Side-chain changes in a nanobody against a Bacillota carbohydrate deacetylase

A site made of loops and helix surfaces poses a mixed chemical problem. Its charged side chains, amides and exposed backbone groups need new partners when a binder displaces the water around them, while the nonpolar side chains beside them need a matching shape. The target here, a carbohydrate deacetylase from Bacillota, presented such a site to a 122-residue nanobody.

Target sequence: MKVIMNADDFGFSKGANLGILEGFQNGIISSTSLMVNMPGFAHAISLMEKFPDRLHVGIHLVTTVEYAICKDLKTLTDETGHFYHDSKKVANCDPNEILREYQAQMDRFLSTGQRPDHIDFHYCHTPVQVWAGIQLAKKYNLPMRAGNKDIETLCEKEGVRYAPNHISDFYNQDERHTDVETMLGLLKTNLEEGRSCIEFAVHPAYVDLPLLTLSSYNVQRATELAVLLDPAIMEYIRANDIQLVSFNEIE

Starting nanobody: QVQLVESGGGLVQPGGSLRLSCAASGRGAGSFSKFSMAWFRQAPGQGLEAVATINGNGLITYYADSVKGRFTISRDNSKNTLYLQMNSLRAEDTAVYYCAAGVHYEGGYEYWGQGTLVTVSS

Here is the predicted structure of the unmutated complex.
Amino acid sequence: MKVIMNADDFGFSKGANLGILEGFQNGIISSTSLMVNMPGFAHAISLMEKFPDRLHVGIHLVTTVEYAICKDLKTLTDETGHFYHDSKKVANCDPNEILREYQAQMDRFLSTGQRPDHIDFHYCHTPVQVWAGIQLAKKYNLPMRAGNKDIETLCEKEGVRYAPNHISDFYNQDERHTDVETMLGLLKTNLEEGRSCIEFAVHPAYVDLPLLTLSSYNVQRATELAVLLDPAIMEYIRANDIQLVSFNEIE
Amino acid sequence: QVQLVESGGGLVQPGGSLRLSCAASGRGAGSFSKFSMAWFRQAPGQGLEAVATINGNGLITYYADSVKGRFTISRDNSKNTLYLQMNSLRAEDTAVYYCAAGVHYEGGYEYWGQGTLVTVSS
């Protein structure tokens, strides 16, 4: 079974960047995705330059936190250019605004001299976001995260490569455990169902002040990192011939 | 101080296979599992090219597009040894192959082997 273990939110903060790097070097992180509008962006770029052959980095498109790249948006941002943290506002935005903003975020990524290996979305994936992401995926010939079966079907119809069988269940919510047993259970269930490829969203970090102040999902990231470094998961992966891959290795 | 020594180079026909090994020894070799490891190559008159990399636990790899599907990097931390399995060899794979080791948060590669020559020729 091929597994894409994607650490979302690269570029959020220095703590997020360093936690994600730890997961690549000593854990089971096989992929990450970069936010171009967050306080850790410059630090993330410095890590990509310092470790050019060790990181697999996509673009993590943002419409719900901090400031837009475009300065003249009317539906996605307030008058200061700050995004609303509201999926309903994103769902009802002008489609041309979201495409302009996503193109601007892609341009900022490319201005670093780096190219992303895939496209995914921060926080939500409303129909307008998926539509805009597909336009970018076609333009740049990039695969994308497909957050559900409807998005998989749409990617197939549009001729866009995608990671199947998306798993967001590791994200800690009020009633869920972020622990080794949960990760092993998710791997076991999907292996027993005969899945050839699955893709995880995980959110590891060393927690710092920007994470504490800009994200409601903050201290939980320390627990995610500890699980992604746990030898029991590595032993399970080896024993079952699970392959940790990037979006470059999907069909 | 870590010493890296490559072996397994030689002359092979196109379509053939070779397996390169890199043994780590000396002071600091006991921390082998903490090193990210890589294979680099340099063809005559060309710059240095990163071929493949592998993380400390051996589970996360990176491959140059020119070798994907043909080359496999692996490591045995109990033997302090890095491997490169090279299949379906082509004339353009002719180069000196170098083993390299880097520590986790420092970036780059601090330790380098002397290289082993691979010649792919009919």

All structures were predicted, and every change in binding was computed from them rather than measured. Residues are numbered sequentially along each chain, not by an antibody scheme. Each round made one mutation in the working design, the best sequence up to that point, and was judged against it.

1. Once G107→R was in the sequence, predicted affinity was far lower. In the binder's CDR3, G107 had only grazed the target's K50 and F51, and the arginine variant could not be placed reliably on the target. A long, positive side chain near a lysine may have brought crowding and repulsion, or the loop may have needed glycine's backbone freedom. The starting sequence remained the working design.

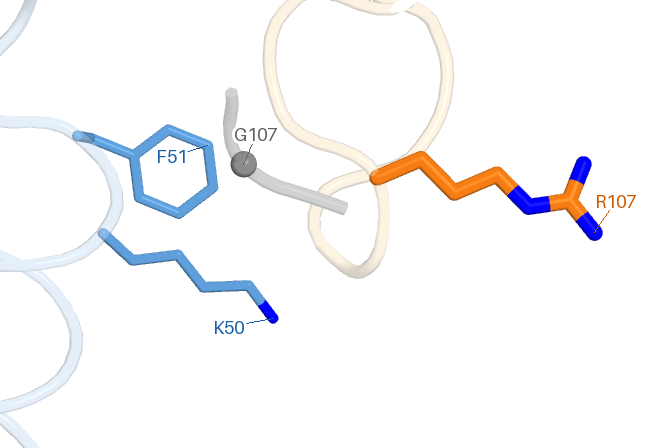
G107→R overlaid on the earlier pose near target K50 and F51, with the old residue in gray, the new side chain in orange and target residues in blue. Here and below, any dashes link polar atoms that lie close in one sampled model; a bond that most other predictions lack is treated as absent in the text.

2. Following Y105→G, modelled binding to the target was greatly reduced. This CDR3 tyrosine had rested against target L18 and hydrogen-bonded to target E22, whereas the variant had no dependable binding geometry. Glycine offers neither a ring nor a hydroxyl, and it probably loosened the loop as well. Y105 was kept.

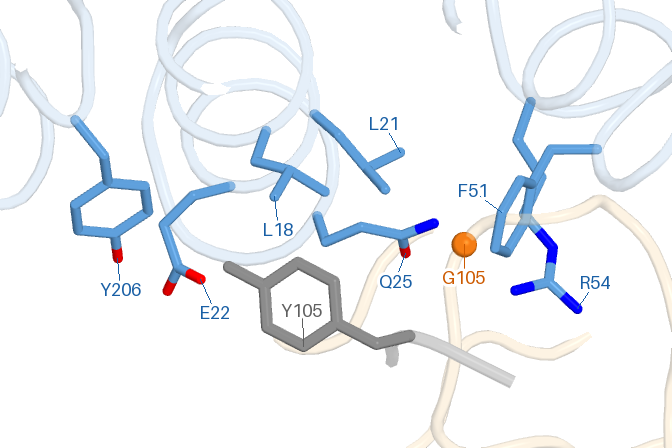
Y105→G overlaid on the earlier pose, with target residues including L18, L21, E22 and Q25.

3. Introducing N57→Y was predicted to lower binding sharply. From CDR2, N57 had hydrogen-bonded to the backbone of target N26 and G27 and lain against target M234, while its own backbone bonded to target R238. No convincing complex emerged with tyrosine. A short amide suits exposed backbone, and a large ring probably could not fit the same space. The mutation was dropped.

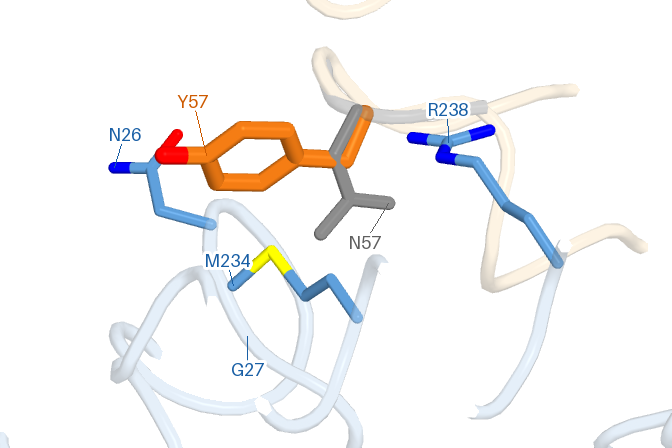
N57→Y overlaid on the earlier pose beside target N26, G27, M234 and R238.

4. Upon S36→G, the complex was expected to form much less readily. S36, in the binder's CDR1, had sat against target R54, and with glycine the nanobody's placement became uncertain. Even this small side chain may have helped to seat the arginine or steady the binder's own backbone. Serine stayed.

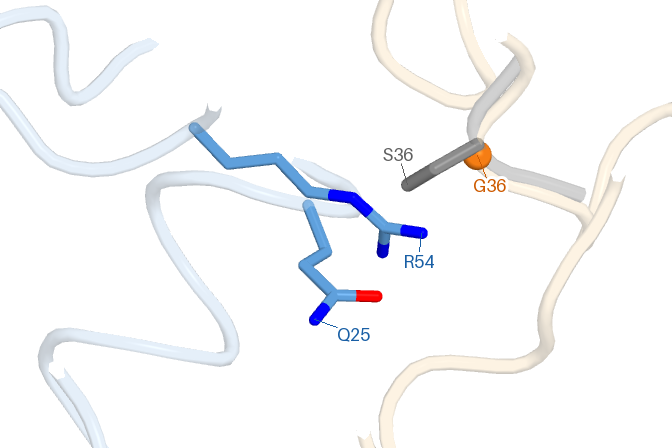
S36→G shown with target Q25 and R54.

5. V103→Y within the binder's CDR3 favored predicted binding to the target. Valine and tyrosine alike made only marginal contact with target R54, so the local contacts did not explain the gain. Elsewhere, binder K68 acquired a hydrogen bond to the backbone of target N248, while the backbone bond from binder G56 to target Q25 and the bond from binder H104 to target E22 were lost. The larger side chain may have acted indirectly, by adjusting the loop. This variant became the working design.

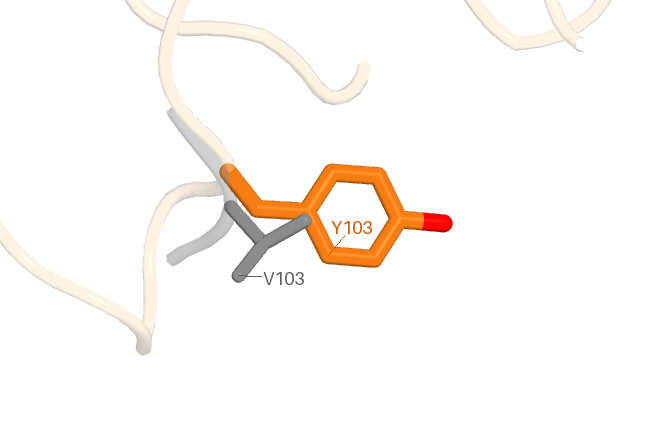
V103→Y, with no target residue close enough to be drawn.

6. Once E106→F was in place, computed affinity was lower. E106 in CDR3 had only brushed target K50 and F51, and the variant gave no trustworthy arrangement from which to read new contacts. Glutamate may have offered a loose attraction to the lysine, or simply suited a water-exposed position better than a nonpolar ring did. The working design kept E106.

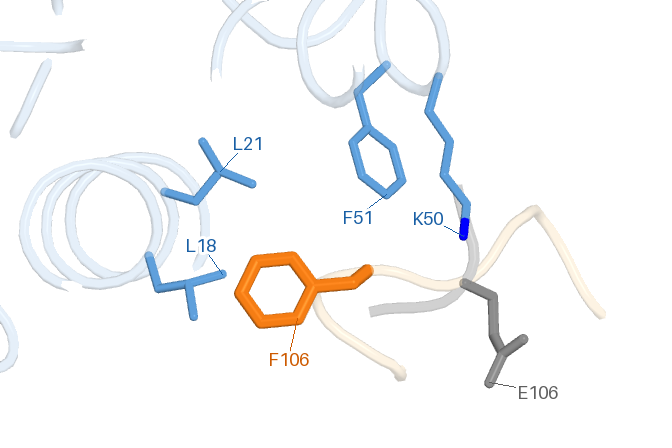
E106→F shown with target L18, L21, K50 and F51.

7. Following N57→Y, now made alongside Y103, predicted binding was greatly reduced. In this background, binder N57 had bonded to the backbone of target G27, touched target M234 and used its own backbone to bond to target R238. The tyrosine variant again lacked a credible fit, suggesting that the change in CDR3 had made no extra room at this part of CDR2. Asparagine was retained.

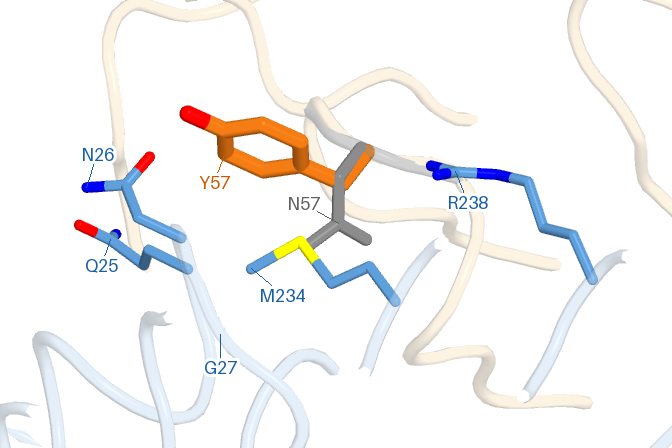
N57→Y overlaid on the working design's pose among target Q25, N26, G27, M234 and R238.

8. Introducing Y109→E lowered modelled binding by a wide margin. Y109 in CDR3 had both lain against target R54 and hydrogen-bonded to it, but the glutamate variant could not be positioned with confidence. An acid might seem a natural partner for arginine, yet it lacks the broad, flat surface of an aromatic ring. That surface, or tyrosine's longer reach, probably mattered more than opposite charge. Y109 stayed.

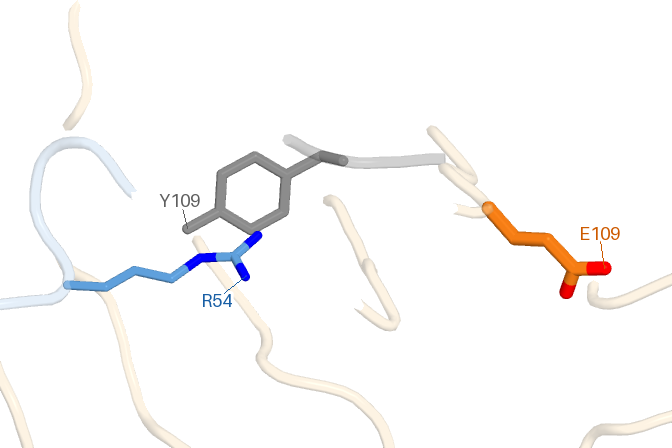
Y109→E overlaid on the earlier pose next to target R54.

9. Upon N57→E, the complex was predicted to form far less readily. The binder's asparagine had engaged target G27, M234 and R238, and no reliable interface was found with glutamate. Although the target arginine was nearby, glutamate is longer than asparagine and its charged side chain cannot donate a hydrogen bond, which likely made it a poor partner for the target's backbone. The mutation was not carried forward.

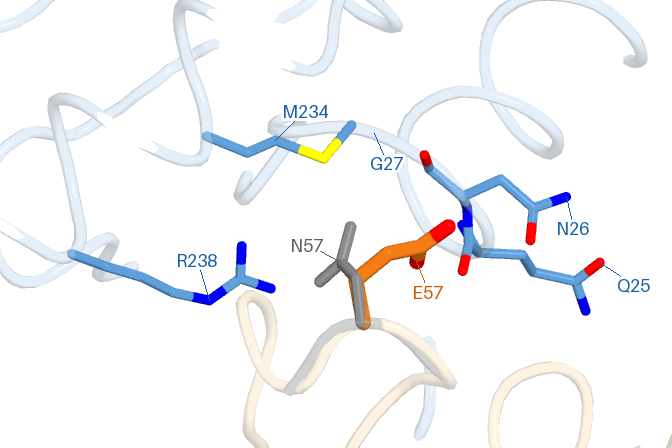
N57→E overlaid on the earlier pose among target Q25, N26, G27, M234 and R238.

10. Y105→I within CDR3 strongly disfavored computed binding. In the working design, Y105 had hydrogen-bonded to target E22, and its replacement left the binding mode unresolved. Isoleucine supplies nonpolar bulk but no hydroxyl. Taken with the glycine result, this suggested that the position needed tyrosine's shape and polar tip, and that bulk alone was not enough. Tyrosine was kept.

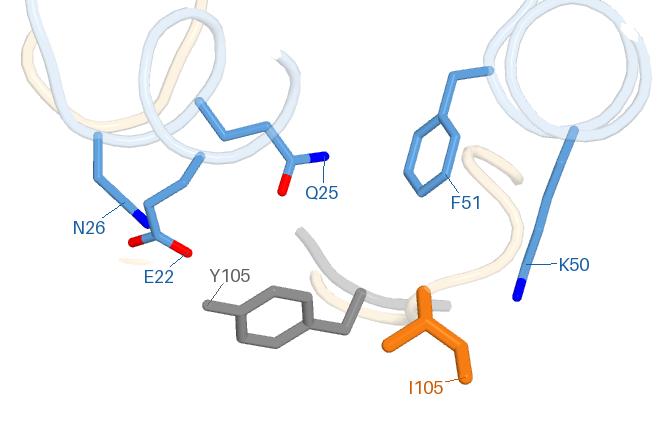
Y105→I overlaid on the earlier pose with target E22, Q25, N26, K50 and F51.

11. Once I60→L was in the sequence, expected affinity fell steeply. I60 in CDR2 had nestled against target I28, I29, S30 and L244, a largely nonpolar patch, while the leucine variant had no well-defined placement. The two side chains have the same atoms but branch at different carbons, so the patch appeared to discriminate by shape. The working design was unchanged.

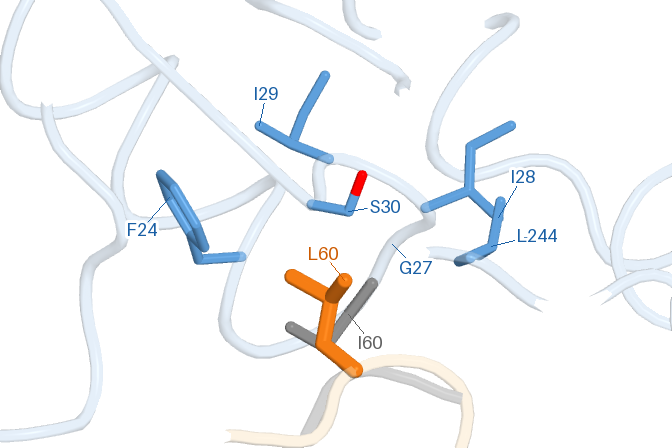
I60→L overlaid on the earlier pose, with target residues including I28, I29, S30 and L244.

12. Following Y62→T, modelled binding was much weaker. This CDR2 tyrosine had leaned on target D53 and H56, and the threonine variant's structure with the target was too uncertain to interpret. Threonine keeps a hydroxyl but is far shorter, so it probably could not cover the surface that the ring had reached. Y62 remained.

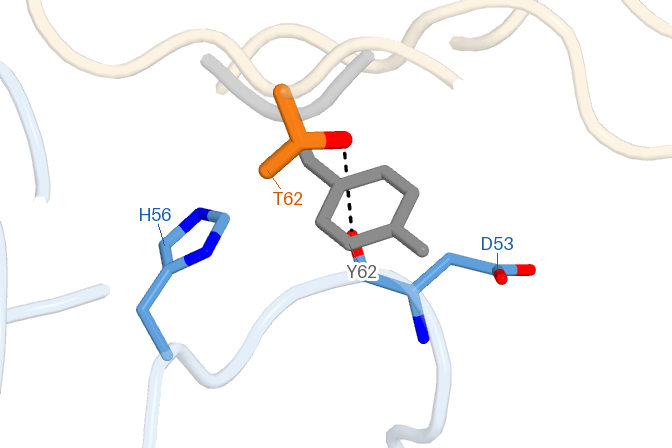
Y62→T shown with target D53 and H56.

13. Introducing I60→F was predicted to weaken binding severely. Where the binder's isoleucine had fitted against target I28, I29, S30 and L244, phenylalanine yielded no dependable complex. Its rigid ring was probably too large or poorly angled for the patch. As with leucine, nonpolar character alone did not seem to suffice, and I60 was retained.

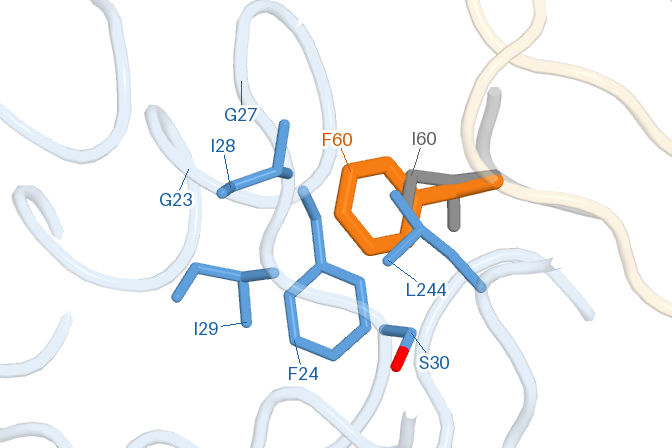
I60→F overlaid on the earlier pose, with target residues including F24, I28, I29, S30 and L244.

14. Upon N57→Q, the complex was computed to form much less readily. Glutamine preserves the amide of binder N57, which had sat among target G27, M234 and R238, yet the variant found no clear seat on the target. One extra methylene may have pushed the amide past its backbone partner. Tyrosine, glutamate and glutamine all extend farther than asparagine, so a limit on length would fit every result here. N57 stayed.

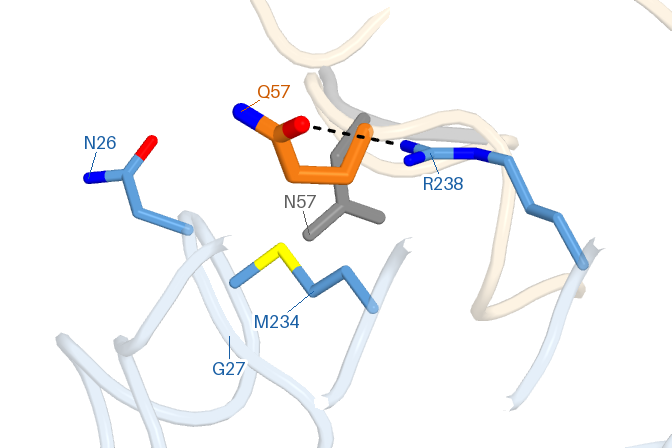
N57→Q shown with target N26, G27, M234 and R238.

15. H104→V within CDR3 strongly favored predicted binding. Histidine had rested against target Q25 and bonded to it through the binder's backbone, and valine kept the packing without that bond. Binder G56 regained its backbone-to-backbone bond with target Q25, and binder Y105 now pressed against target E22 and hydrogen-bonded to target N26. The bond from binder K68 to target N248 disappeared. A compact, branched side chain may have let the neighboring residues settle more closely against the target helix. The mutation joined Y103 in the working design.

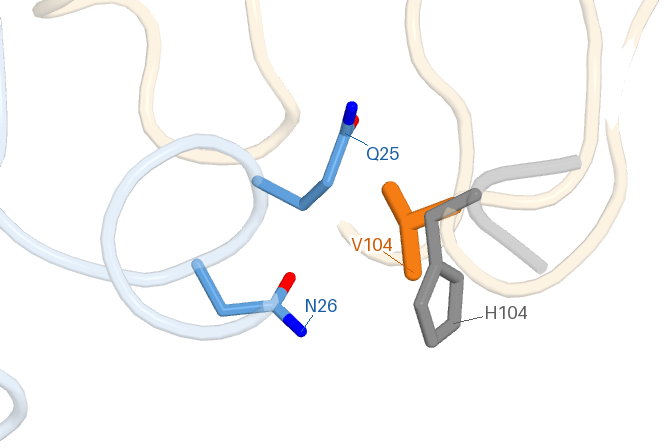
H104→V shown with target Q25 and N26.

16. Once Y109→D was in the sequence, predicted affinity was far lower. The binder's tyrosine had provided both packing and a hydrogen bond to target R54, and the aspartate variant could not be oriented reliably. Aspartate is shorter still than glutamate, and the result supported the inference that negative charge could not replace the ring. Y109 was kept.

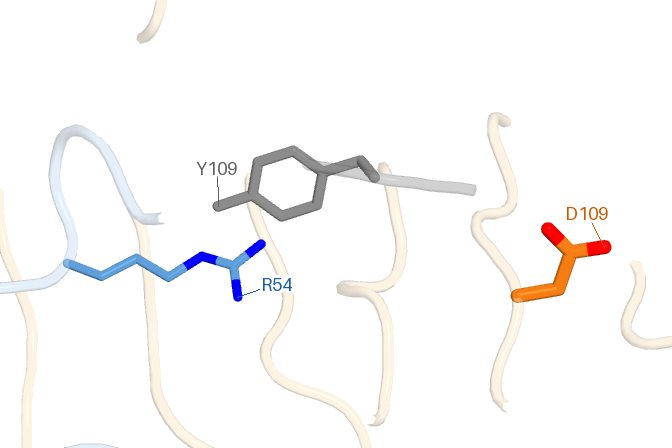
Y109→D overlaid on the earlier pose next to target R54.

The best design overall carried V103→Y and H104→V. Its predicted binding was far better than that of the starting nanobody, and its interface was modelled with moderate confidence.

Final nanobody: QVQLVESGGGLVQPGGSLRLSCAASGRGAGSFSKFSMAWFRQAPGQGLEAVATINGNGLITYYADSVKGRFTISRDNSKNTLYLQMNSLRAEDTAVYYCAAGYVYEGGYEYWGQGTLVTVSS

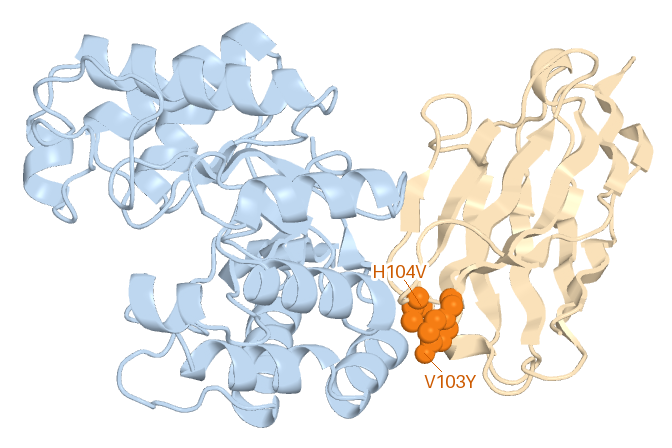
The whole final complex, with the target in pale blue, the binder in pale orange and the side chains from V103→Y and H104→V as orange spheres.

For this target, the predictions favored a closely fitted CDR2. Binder N57 supplied a short amide for the backbone of target N26 and G27, I60 a beta-branched shape for the patch around target I28, I29 and L244, and Y62 a ring for target D53 and H56. Binder T53, N55, G56, L59 and T61 also made contacts, although they were not varied. Around target R54, the favored binder residues were a small serine at 36 and a tyrosine at 109, supported by the backbone of G108.

Elsewhere in CDR3, the predictions favored a compact valine at 104 against target Q25, a tyrosine at 105 bonding to target E22 and N26, and a tyrosine at 103 whose benefit seemed indirect. They argued against longer side chains at binder position 57, leucine or phenylalanine at 60, smaller residues at 36, 62 or 105, and acids at 109. Even at the edge of the interface, they preferred the binder's E106 to phenylalanine and its G107 to arginine.